Client: The target is an OmpA-like domain-containing protein from Acetobacteraceae.

Target sequence: MLKRGFGLSVLILSFATIAVAQEPVPSGKQITRACAGDVDRFCPGVAPGGGRLKACMKKHMSQLSASCFDTLMSALSVLYTLKSDMLFPPGGWQLSDAGKAAIAGIARKLAPTQEHMLYVSGFTDSTPIGPELAAQGIPSNVVLSQRRADEVMHFLISQGVRPNLIAAKGFGDADPIASNATPEGRAENRRVELSLHPL

Starting nanobody, numbered sequentially: QVQLVESGGGLVQAGGSLRLSCAASGSTFSSDIMGWYRQAPGKQRELVATINSEGSTSYADSVKGRFTISRDNAKNTVYLQMNSLKPEDTAVYYCRHYKIRLRGFRSYWGQGTQVTVSS

A model of the two together, with the target as the first chain:
């Protein structure tokens, strides 16, 4: 019964559009290659270092070639958002076992080829710090988020991220990504973000 | 939650025109960059056009003079007017929204709309 090839094979295994993977963070060489023409065009004679090339390129962000723009924006995106409720106990900053596992996985992806400063940014919801946390030396959401970011940073370093290429900062309830009026929105705002700053 | 919905794709003969739209919900257009990308069969996704919150634009060389990106901030919508279409423009077109954050950008993708240009 050779002729009855089955319609099952028609079904669908060839959806190549799913094969578009998220690009990894661009290397310094990839950024240089993608942007060399733009640097020559918009920032001729600007010495690298001291932030001068960065400042010049920033002025021209909307004029960059498509390749340069896409490469830079990929490098500047928030790479990971980790919910604080998974990482920490309520009102605490000691990493859970699940938090350690997630961050160890991230470190395995980032540390072998890291060239850029990694920023660890802590955020809270808008709920004020209560008197019990204040008595423990946590008088504000900025302080709580700073301690949380520091704990994530220290764990990333223990997992192979270079200490001179990482920094942590707490922002408290600044920059909400969801409404503080709902429990679900507050849960989204309680987070730690990991991002790069290649320039 | 931010969602981007593209529309306006379809089948068109070479030399024809299409206008793509991308409507955003869950975010407002301020301090942002909008982009159109495309992915042809068997090729990597490529950036086609960008527009910032002040209206400054950039285009890939392959579409300059034929494609125009624009935005209507009141409607939270970005457009891509595609004229003089060629078979090489056949691709899935994606809208992307880059929202500026304190430490870089957070970006969002639309689901894509198919554009097919027949010869």
């Amino acid at each position: 019964m050779l002729k009855r090839g089955f319609g099952l094979s028609v079904l669908i295994l060839s959806f190549a559009t799913i094969a578009v993977a998220q690009e990894p963070v661009p290397s310094g060489k990839q950024i240089t290659r993608a942007c060399a023409g733009d640097v020559d065009r918009f920032c001729p004679g600007v010495a690298p270092g001291g932030g001068r090339l960065k400042a010049c390129m920033k002025k021209h962000m909307s004029q960059l070639s498509a390749s340069c723009f896409d490469t830079l924006m990929s490098a500047l995106s928030v790479l990971y958002t980790l919910k604080s409720d998974m990482l920490f106990p309520p009102g605490g900053w000691q990493l859970s076992d699940a938090g350690k596992a997630a961050i160890a996985g991230i470190a395995r992806k980032l540390a072998p080829t890291q060239e850029h400063m990694l920023y660890v940014s802590g955020f809270t919801d808008s709920t004020p710090i209560g008197p019990e946390l204040a008595a423990q030396g946590i008088p504000s959401n900025v302080v709580l988020s700073q301690r949380r970011a520091d704990e994530v940073m220290h764990f990333l370093i223990s997992q192979g991220v270079r200490p001179n290429l990482i920094a942590a900062k707490g922002f408290g309830d600044a920059d909400p990504i969801a409404s503080n009026a709902t429990p679900e929105g507050r849960a989204e705002n309680r987070r730690v973000e990991l991002s790069l700053h290649p320039l | 939650q931010v969602q981007l919905v593209e529309s306006g794709g379809g089948l068109v003969q070479a030399g024809g025109s299409l206008r793509l739209s991308c409507a955003a919900s869950g975010s407002t257009f301020s301090s942002d960059i909008m982009g159109w990308y495309r992915q042809a069969p068997g090729k990597q996704r490529e950036l086609v056009a960008t527009i910032n919150s002040e209206g400054s634009t950039s285009y890939a060389d392959s579409v300059k003079g034929r494609f125009t990106i624009s935005r209507d901030n009141a409607k939270n919508t970005v457009y891509l007017q595609m004229n003089s279409l060629k078979p090489e423009d056949t691709a899935v077109y994606y809208c992307r929204h880059y929202k500026i954050r304190l430490r870089g950008f957070r970006s969002y993708w639309g689901q894509g709309t198919q554009v097919t240009v027949s010869s």

Consultant: All structures and binding effects discussed here come from a computational model, not from measurements.

Client: What does S107R do in the binder's CDR3?

Consultant: It is predicted to be beneficial. Serine has no lasting target contact, whereas arginine lies against the target's E23 and S77, forms a salt bridge with E23 and hydrogen-bonds to the V78 backbone. Binder W109 also gains a hydrogen bond to E23. Reach and positive charge probably suit this acidic spot. The variant becomes the reference.

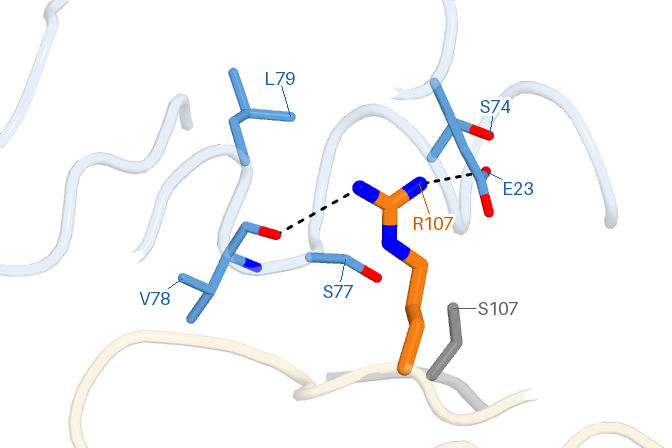
S107R near target E23, S77 and V78, with the old side chain gray, the new one orange and target residues blue. Each close-up shows one of several predicted models, with close polar atoms joined by dashes; the text goes by what most predictions agree on, which may be fewer bonds.

Client: And L102P, in the same loop?

Consultant: Predicted affinity decreases sharply. Leucine rests on the target's F171 and D175 and makes a backbone hydrogen bond to D175. The proline variant cannot be placed reliably, but proline restricts the backbone and lacks an amide hydrogen, either of which could disrupt this arrangement.

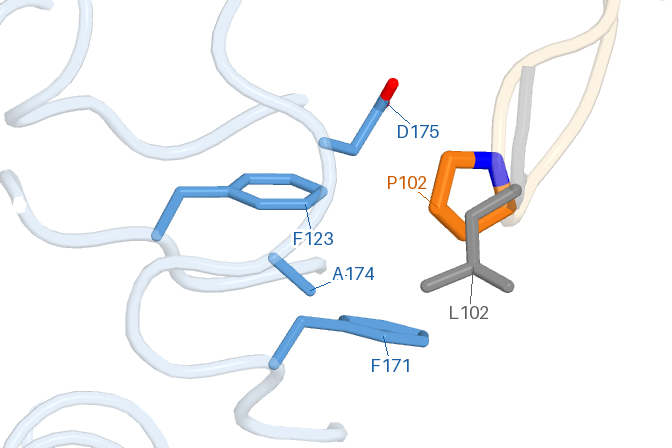
L102P beside target F123, F171 and D175.

Client: What about R103S, next door?

Consultant: The predicted effect is neutral. Serine trades arginine's packing on target Y119 and F171 for hydrogen bonds to S121 and E193, keeping the backbone bond to S195. Binder L102 gains a backbone bond with target L199, while binder R107 loses its bond to V78. These changes may cancel, and the reference keeps arginine.

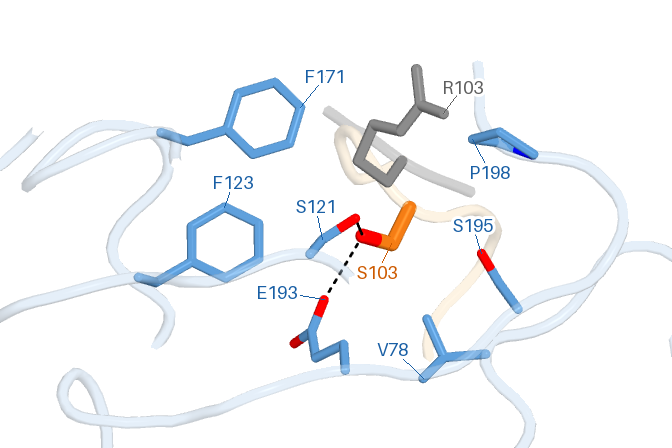
R103S among target S121, F171, E193 and S195.

Client: How does L102F fare?

Consultant: It is predicted to be strongly deleterious. Phenylalanine still touches target F171 and D175 and adds A174, but the backbone bond to D175 disappears, as does binder R107's bond to V78. Taken with proline, this suggests the site depends on leucine's shape and the backbone position it allows.

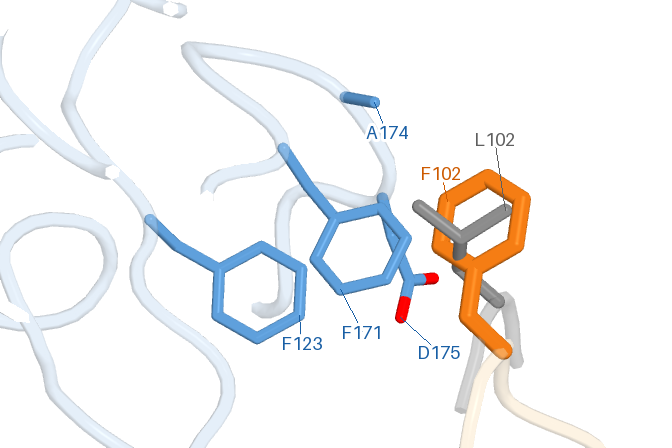
L102F next to target F171, A174 and D175.

Client: What happens with S58L in CDR2?

Consultant: Predicted affinity increases. Serine only grazes the target's S62, while leucine settles against F69, an aromatic residue on a target helix. Binder Y98 loses its own contact with that ring, but fuller engagement from position 58 plausibly outweighs this. The reference now carries S58L/S107R.

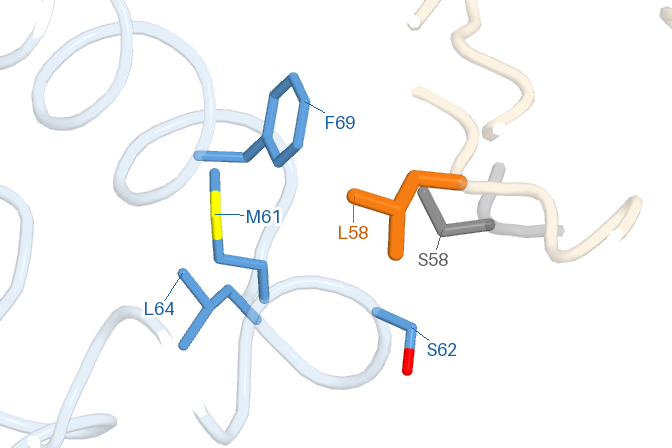
S58L near target S62, L64 and F69.

Client: And Y98G in CDR3?

Consultant: The predicted effect is strongly negative. Tyrosine lies against target M73, and glycine makes no lasting contact. The binder shifts, losing the salt bridge from its R96 to target E23, along with packing by its F105 and W109. The ring may help seat the whole loop.

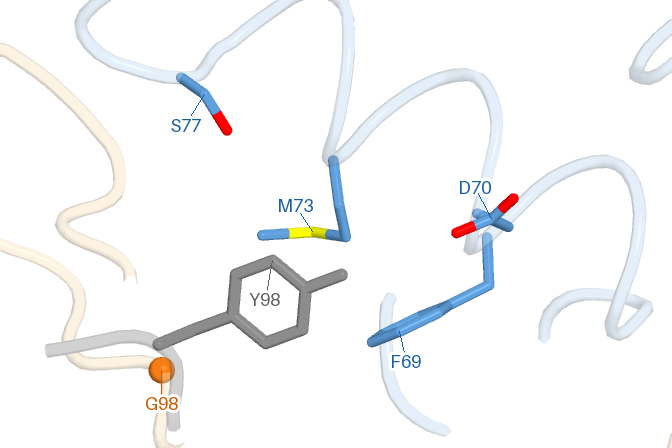
Y98G beside target F69, D70 and M73.

Client: What does R101Q do, further along CDR3?

Consultant: Predicted affinity falls steeply. Arginine packs against the target's D175 and I177, forms a salt bridge with D175 and hydrogen-bonds to the P176 backbone. Glutamine yields no dependable pose to inspect, but it is shorter and uncharged, so it could not keep that salt bridge.

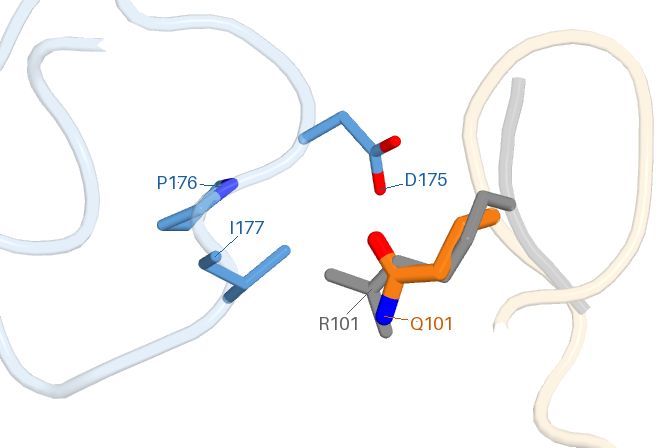
R101Q laid onto the reference pose, near target D175, P176 and I177.

Client: How about F105M, also in CDR3?

Consultant: That edit is predicted to be deleterious. Phenylalanine nestles against target M73, L76 and S77, while its backbone pairs with those of L76 and V78. With methionine the binder adopts another pose, and the residue contacts S74 instead. A flexible chain seems a poor substitute for the flat ring.

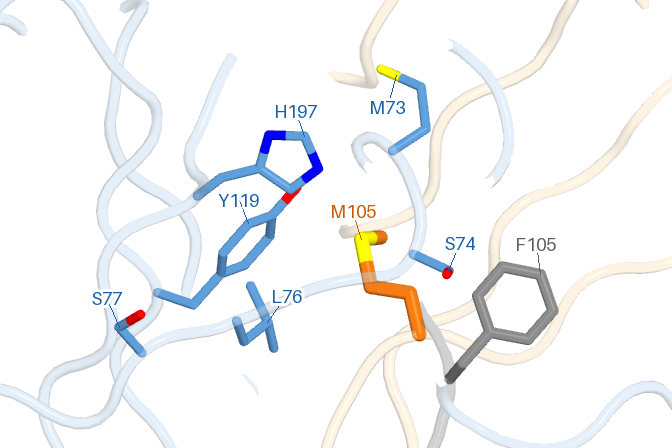
F105M among target M73, S74, L76 and S77.

Client: What comes of R107G?

Consultant: It brings a large decrease in predicted affinity. Glycine gives up the salt bridge to target E23 and the packing on E23 and S77, with nothing in return. This agrees with arginine's advantage over serine, though added backbone flexibility might also contribute.

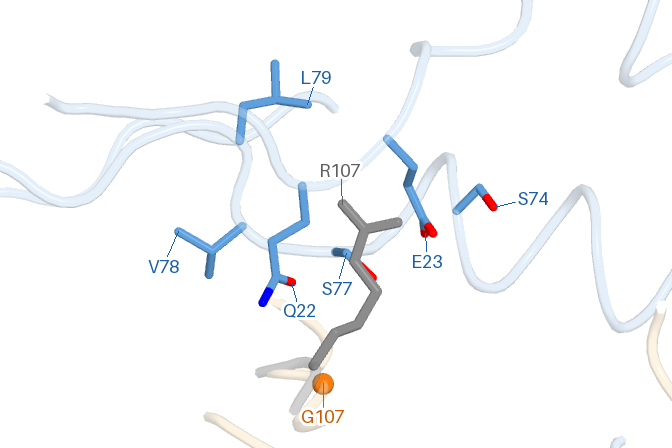
R107G near target E23, S77 and V78.

Client: And L58N?

Consultant: Predicted affinity is essentially unchanged. Asparagine replaces leucine's packing on target F69 with a hydrogen bond to the L64 backbone, and binder Y98 regains contact with F69. Position 58 apparently can contribute through either nonpolar or polar contact. Leucine stays in the reference.

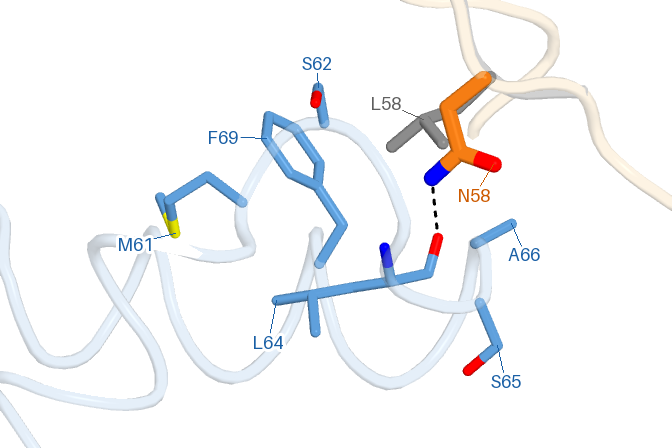
L58N beside target S62, L64 and F69.

Client: What about F105L?

Consultant: The predicted effect is negative, and large. Leucine touches target M73 and S74 in a different pose, without phenylalanine's backbone bonds to L76 and V78. As with methionine, being hydrophobic is not enough, so the ring's shape probably holds this stretch in register.

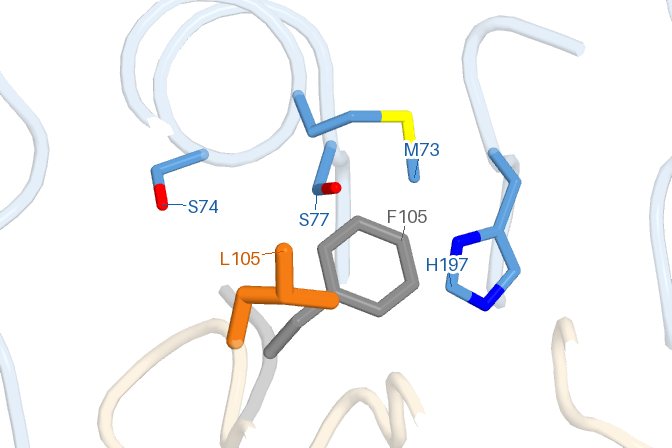
F105L near target M73, S74 and S77, with the old binder laid onto the new pose.

Client: How does R103Y compare?

Consultant: It is predicted to be neutral. Tyrosine keeps arginine's contact with target F171 but not with Y119, and binder L102 loses its backbone bond to D175. Position 103 seems much more accommodating than its neighbors. The edit is not carried forward.

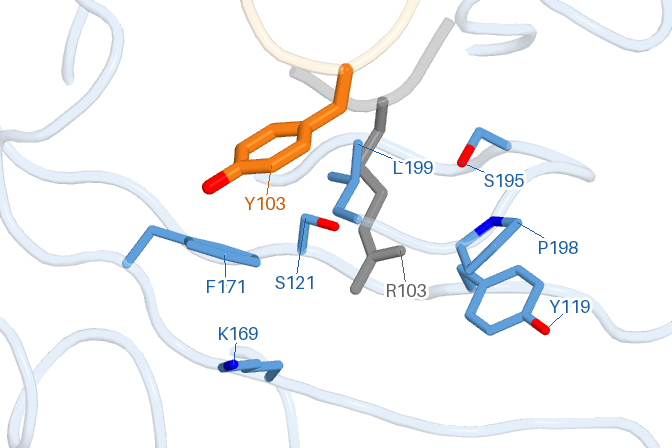
R103Y among target Y119, S121 and F171.

Client: What happens with Y98R?

Consultant: Predicted affinity drops a long way, and no trustworthy pose emerges. Tyrosine's partner is the target's nonpolar M73, which would be an awkward neighbor for a charged group. Alongside glycine, this suggests that the position needs bulk of a suitable kind, such as an aromatic ring.

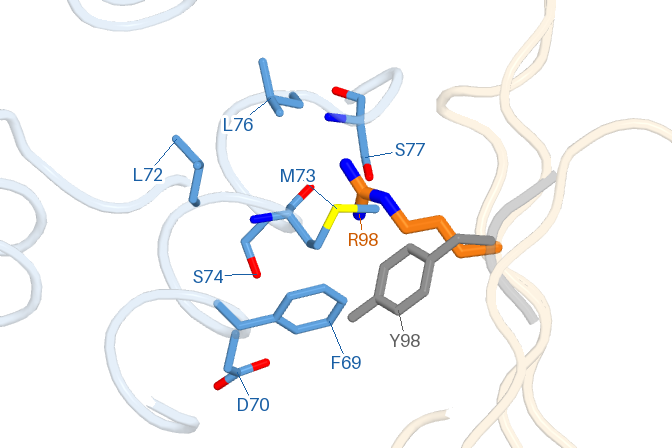
Y98R laid onto the reference pose, near target F69, D70 and M73.

Client: And T50L in CDR2?

Consultant: The edit is predicted to be strongly deleterious. Both threonine and leucine sit against the target's F69, so the contacts do not explain the result. Crowding by the larger side chain is one possibility.

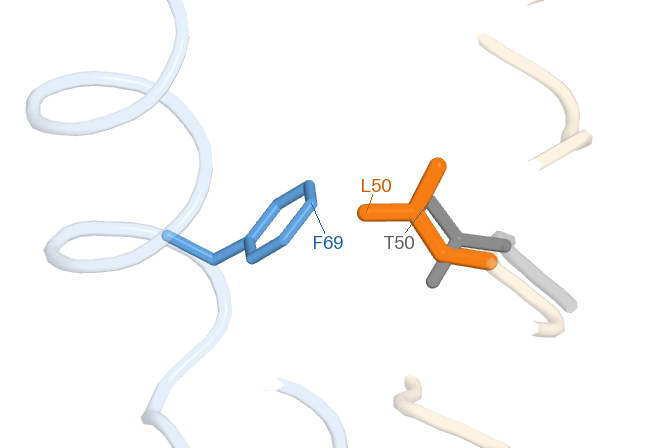
T50L next to target F69.

Client: What does N52Y do, nearby in CDR2?

Consultant: The predicted effect is neutral. Asparagine scarcely reaches target S62, whereas tyrosine lies against M61, S62 and F69 and hydrogen-bonds to the M61 backbone. Why the extra contact brings no clear gain is not evident. The reference retains asparagine.

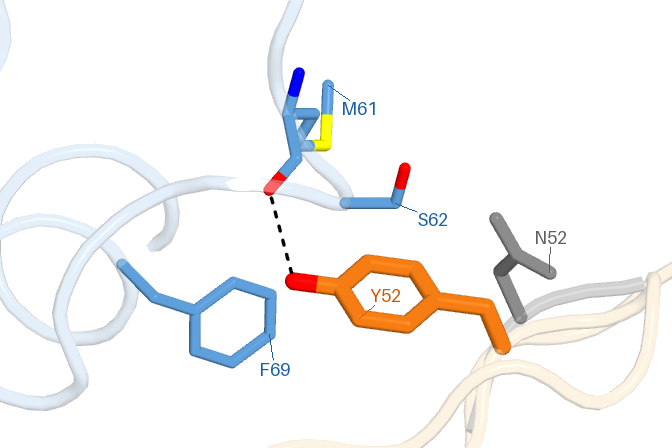
N52Y beside target M61, S62 and F69.

Client: How about R101K?

Consultant: Predicted affinity decreases. Lysine still packs on target D175 and I177, but a hydrogen bond to the D175 backbone replaces the salt bridge and the bond to P176. It also sits near the target's positively charged R191. Since lysine costs less than glutamine, charge or length probably helps, but arginine's guanidinium group seems to fit best.

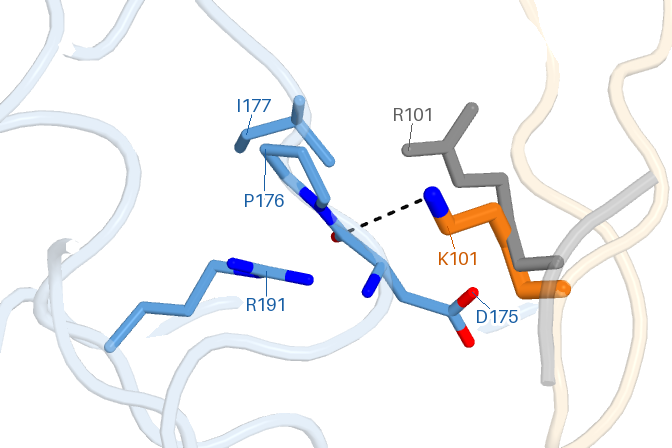
R101K near target D175, P176, I177 and R191.

Client: What about R103S on the reference that now includes S58L?

Consultant: Here it is predicted to be beneficial. Serine again exchanges packing on target Y119 and F171 for hydrogen bonds to S121 and E193, and bonds through its backbone to S195. Binder L102 again pairs with the L199 backbone. A small hydroxyl plausibly suits these polar strand residues. The contacts do not settle why the edit was neutral earlier, although this time it costs binder R107 no bond. It joins the reference.

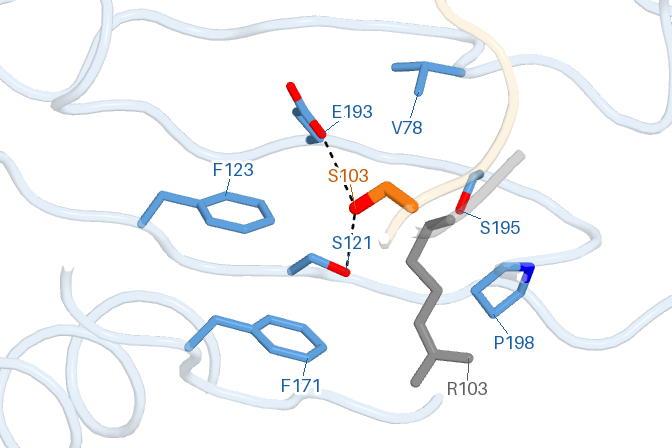
R103S among target S121, F171, E193 and S195.

Client: And I100V in CDR3?

Consultant: Predicted affinity stays about level. Isoleucine rests on the target's L199, which the shorter valine only brushes, so that contact appears to matter little. Isoleucine stays.

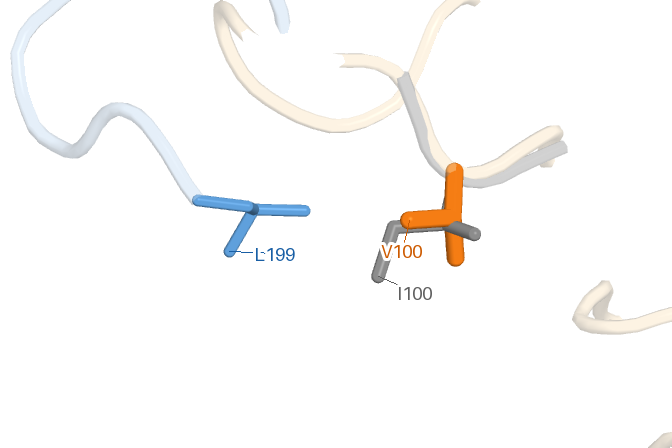
I100V next to target L199.

Client: Which design comes out best overall?

Consultant: The one carrying S58L/R103S/S107R. Its predicted affinity is far higher than that of the starting nanobody, and its interface is modelled with confidence.

Final sequence: QVQLVESGGGLVQAGGSLRLSCAASGSTFSSDIMGWYRQAPGKQRELVATINSEGSTLYADSVKGRFTISRDNAKNTVYLQMNSLKPEDTAVYYCRHYKIRLSGFRRYWGQGTQVTVSS

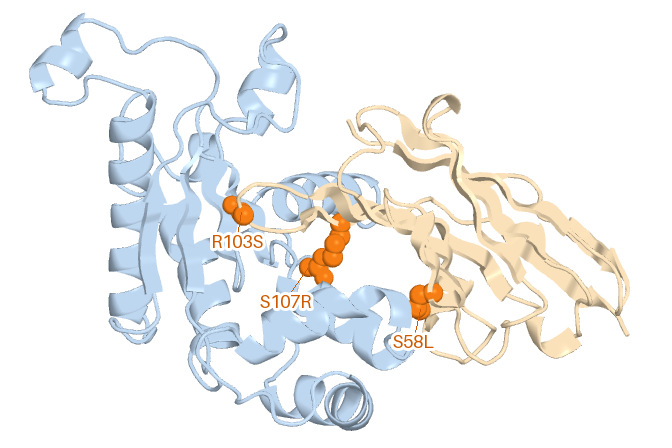
The whole final complex, with the target pale blue, the binder pale orange and the side chains that differ from the start as orange spheres.

Client: What does this target want from a binder?

Consultant: The predictions favor a CDR3 that combines close-fitting hydrophobic residues with well-placed arginines. Binder positions 98 and 105 prefer their aromatic rings, tyrosine against target M73 and phenylalanine against M73, L76 and S77. Position 102 prefers leucine against target F171, with backbone bonds to D175 and L199. Arginines at binder 101 and 107 meet the target's acidic D175 and E23. Binder R106 also forms a salt bridge with target E193, though no variant tests its importance.

Other positions allow more choice. At binder 103, serine facing target S121 and E193 is favored alongside L58, while arginine and tyrosine are tolerated. Near the target's F69, binder 58 does about equally well with leucine or asparagine, and 50 prefers threonine to leucine. The edits at 52 and 100 make little predicted difference.

The predictions argue against glycine or arginine at binder 98, aliphatic replacements at 105, proline or phenylalanine at 102, and giving up either arginine at 101 or 107. Similar chemistry is no guarantee at these sites, and the favored side chains appear to be those that preserve the loop's pose and its backbone bonds to the target.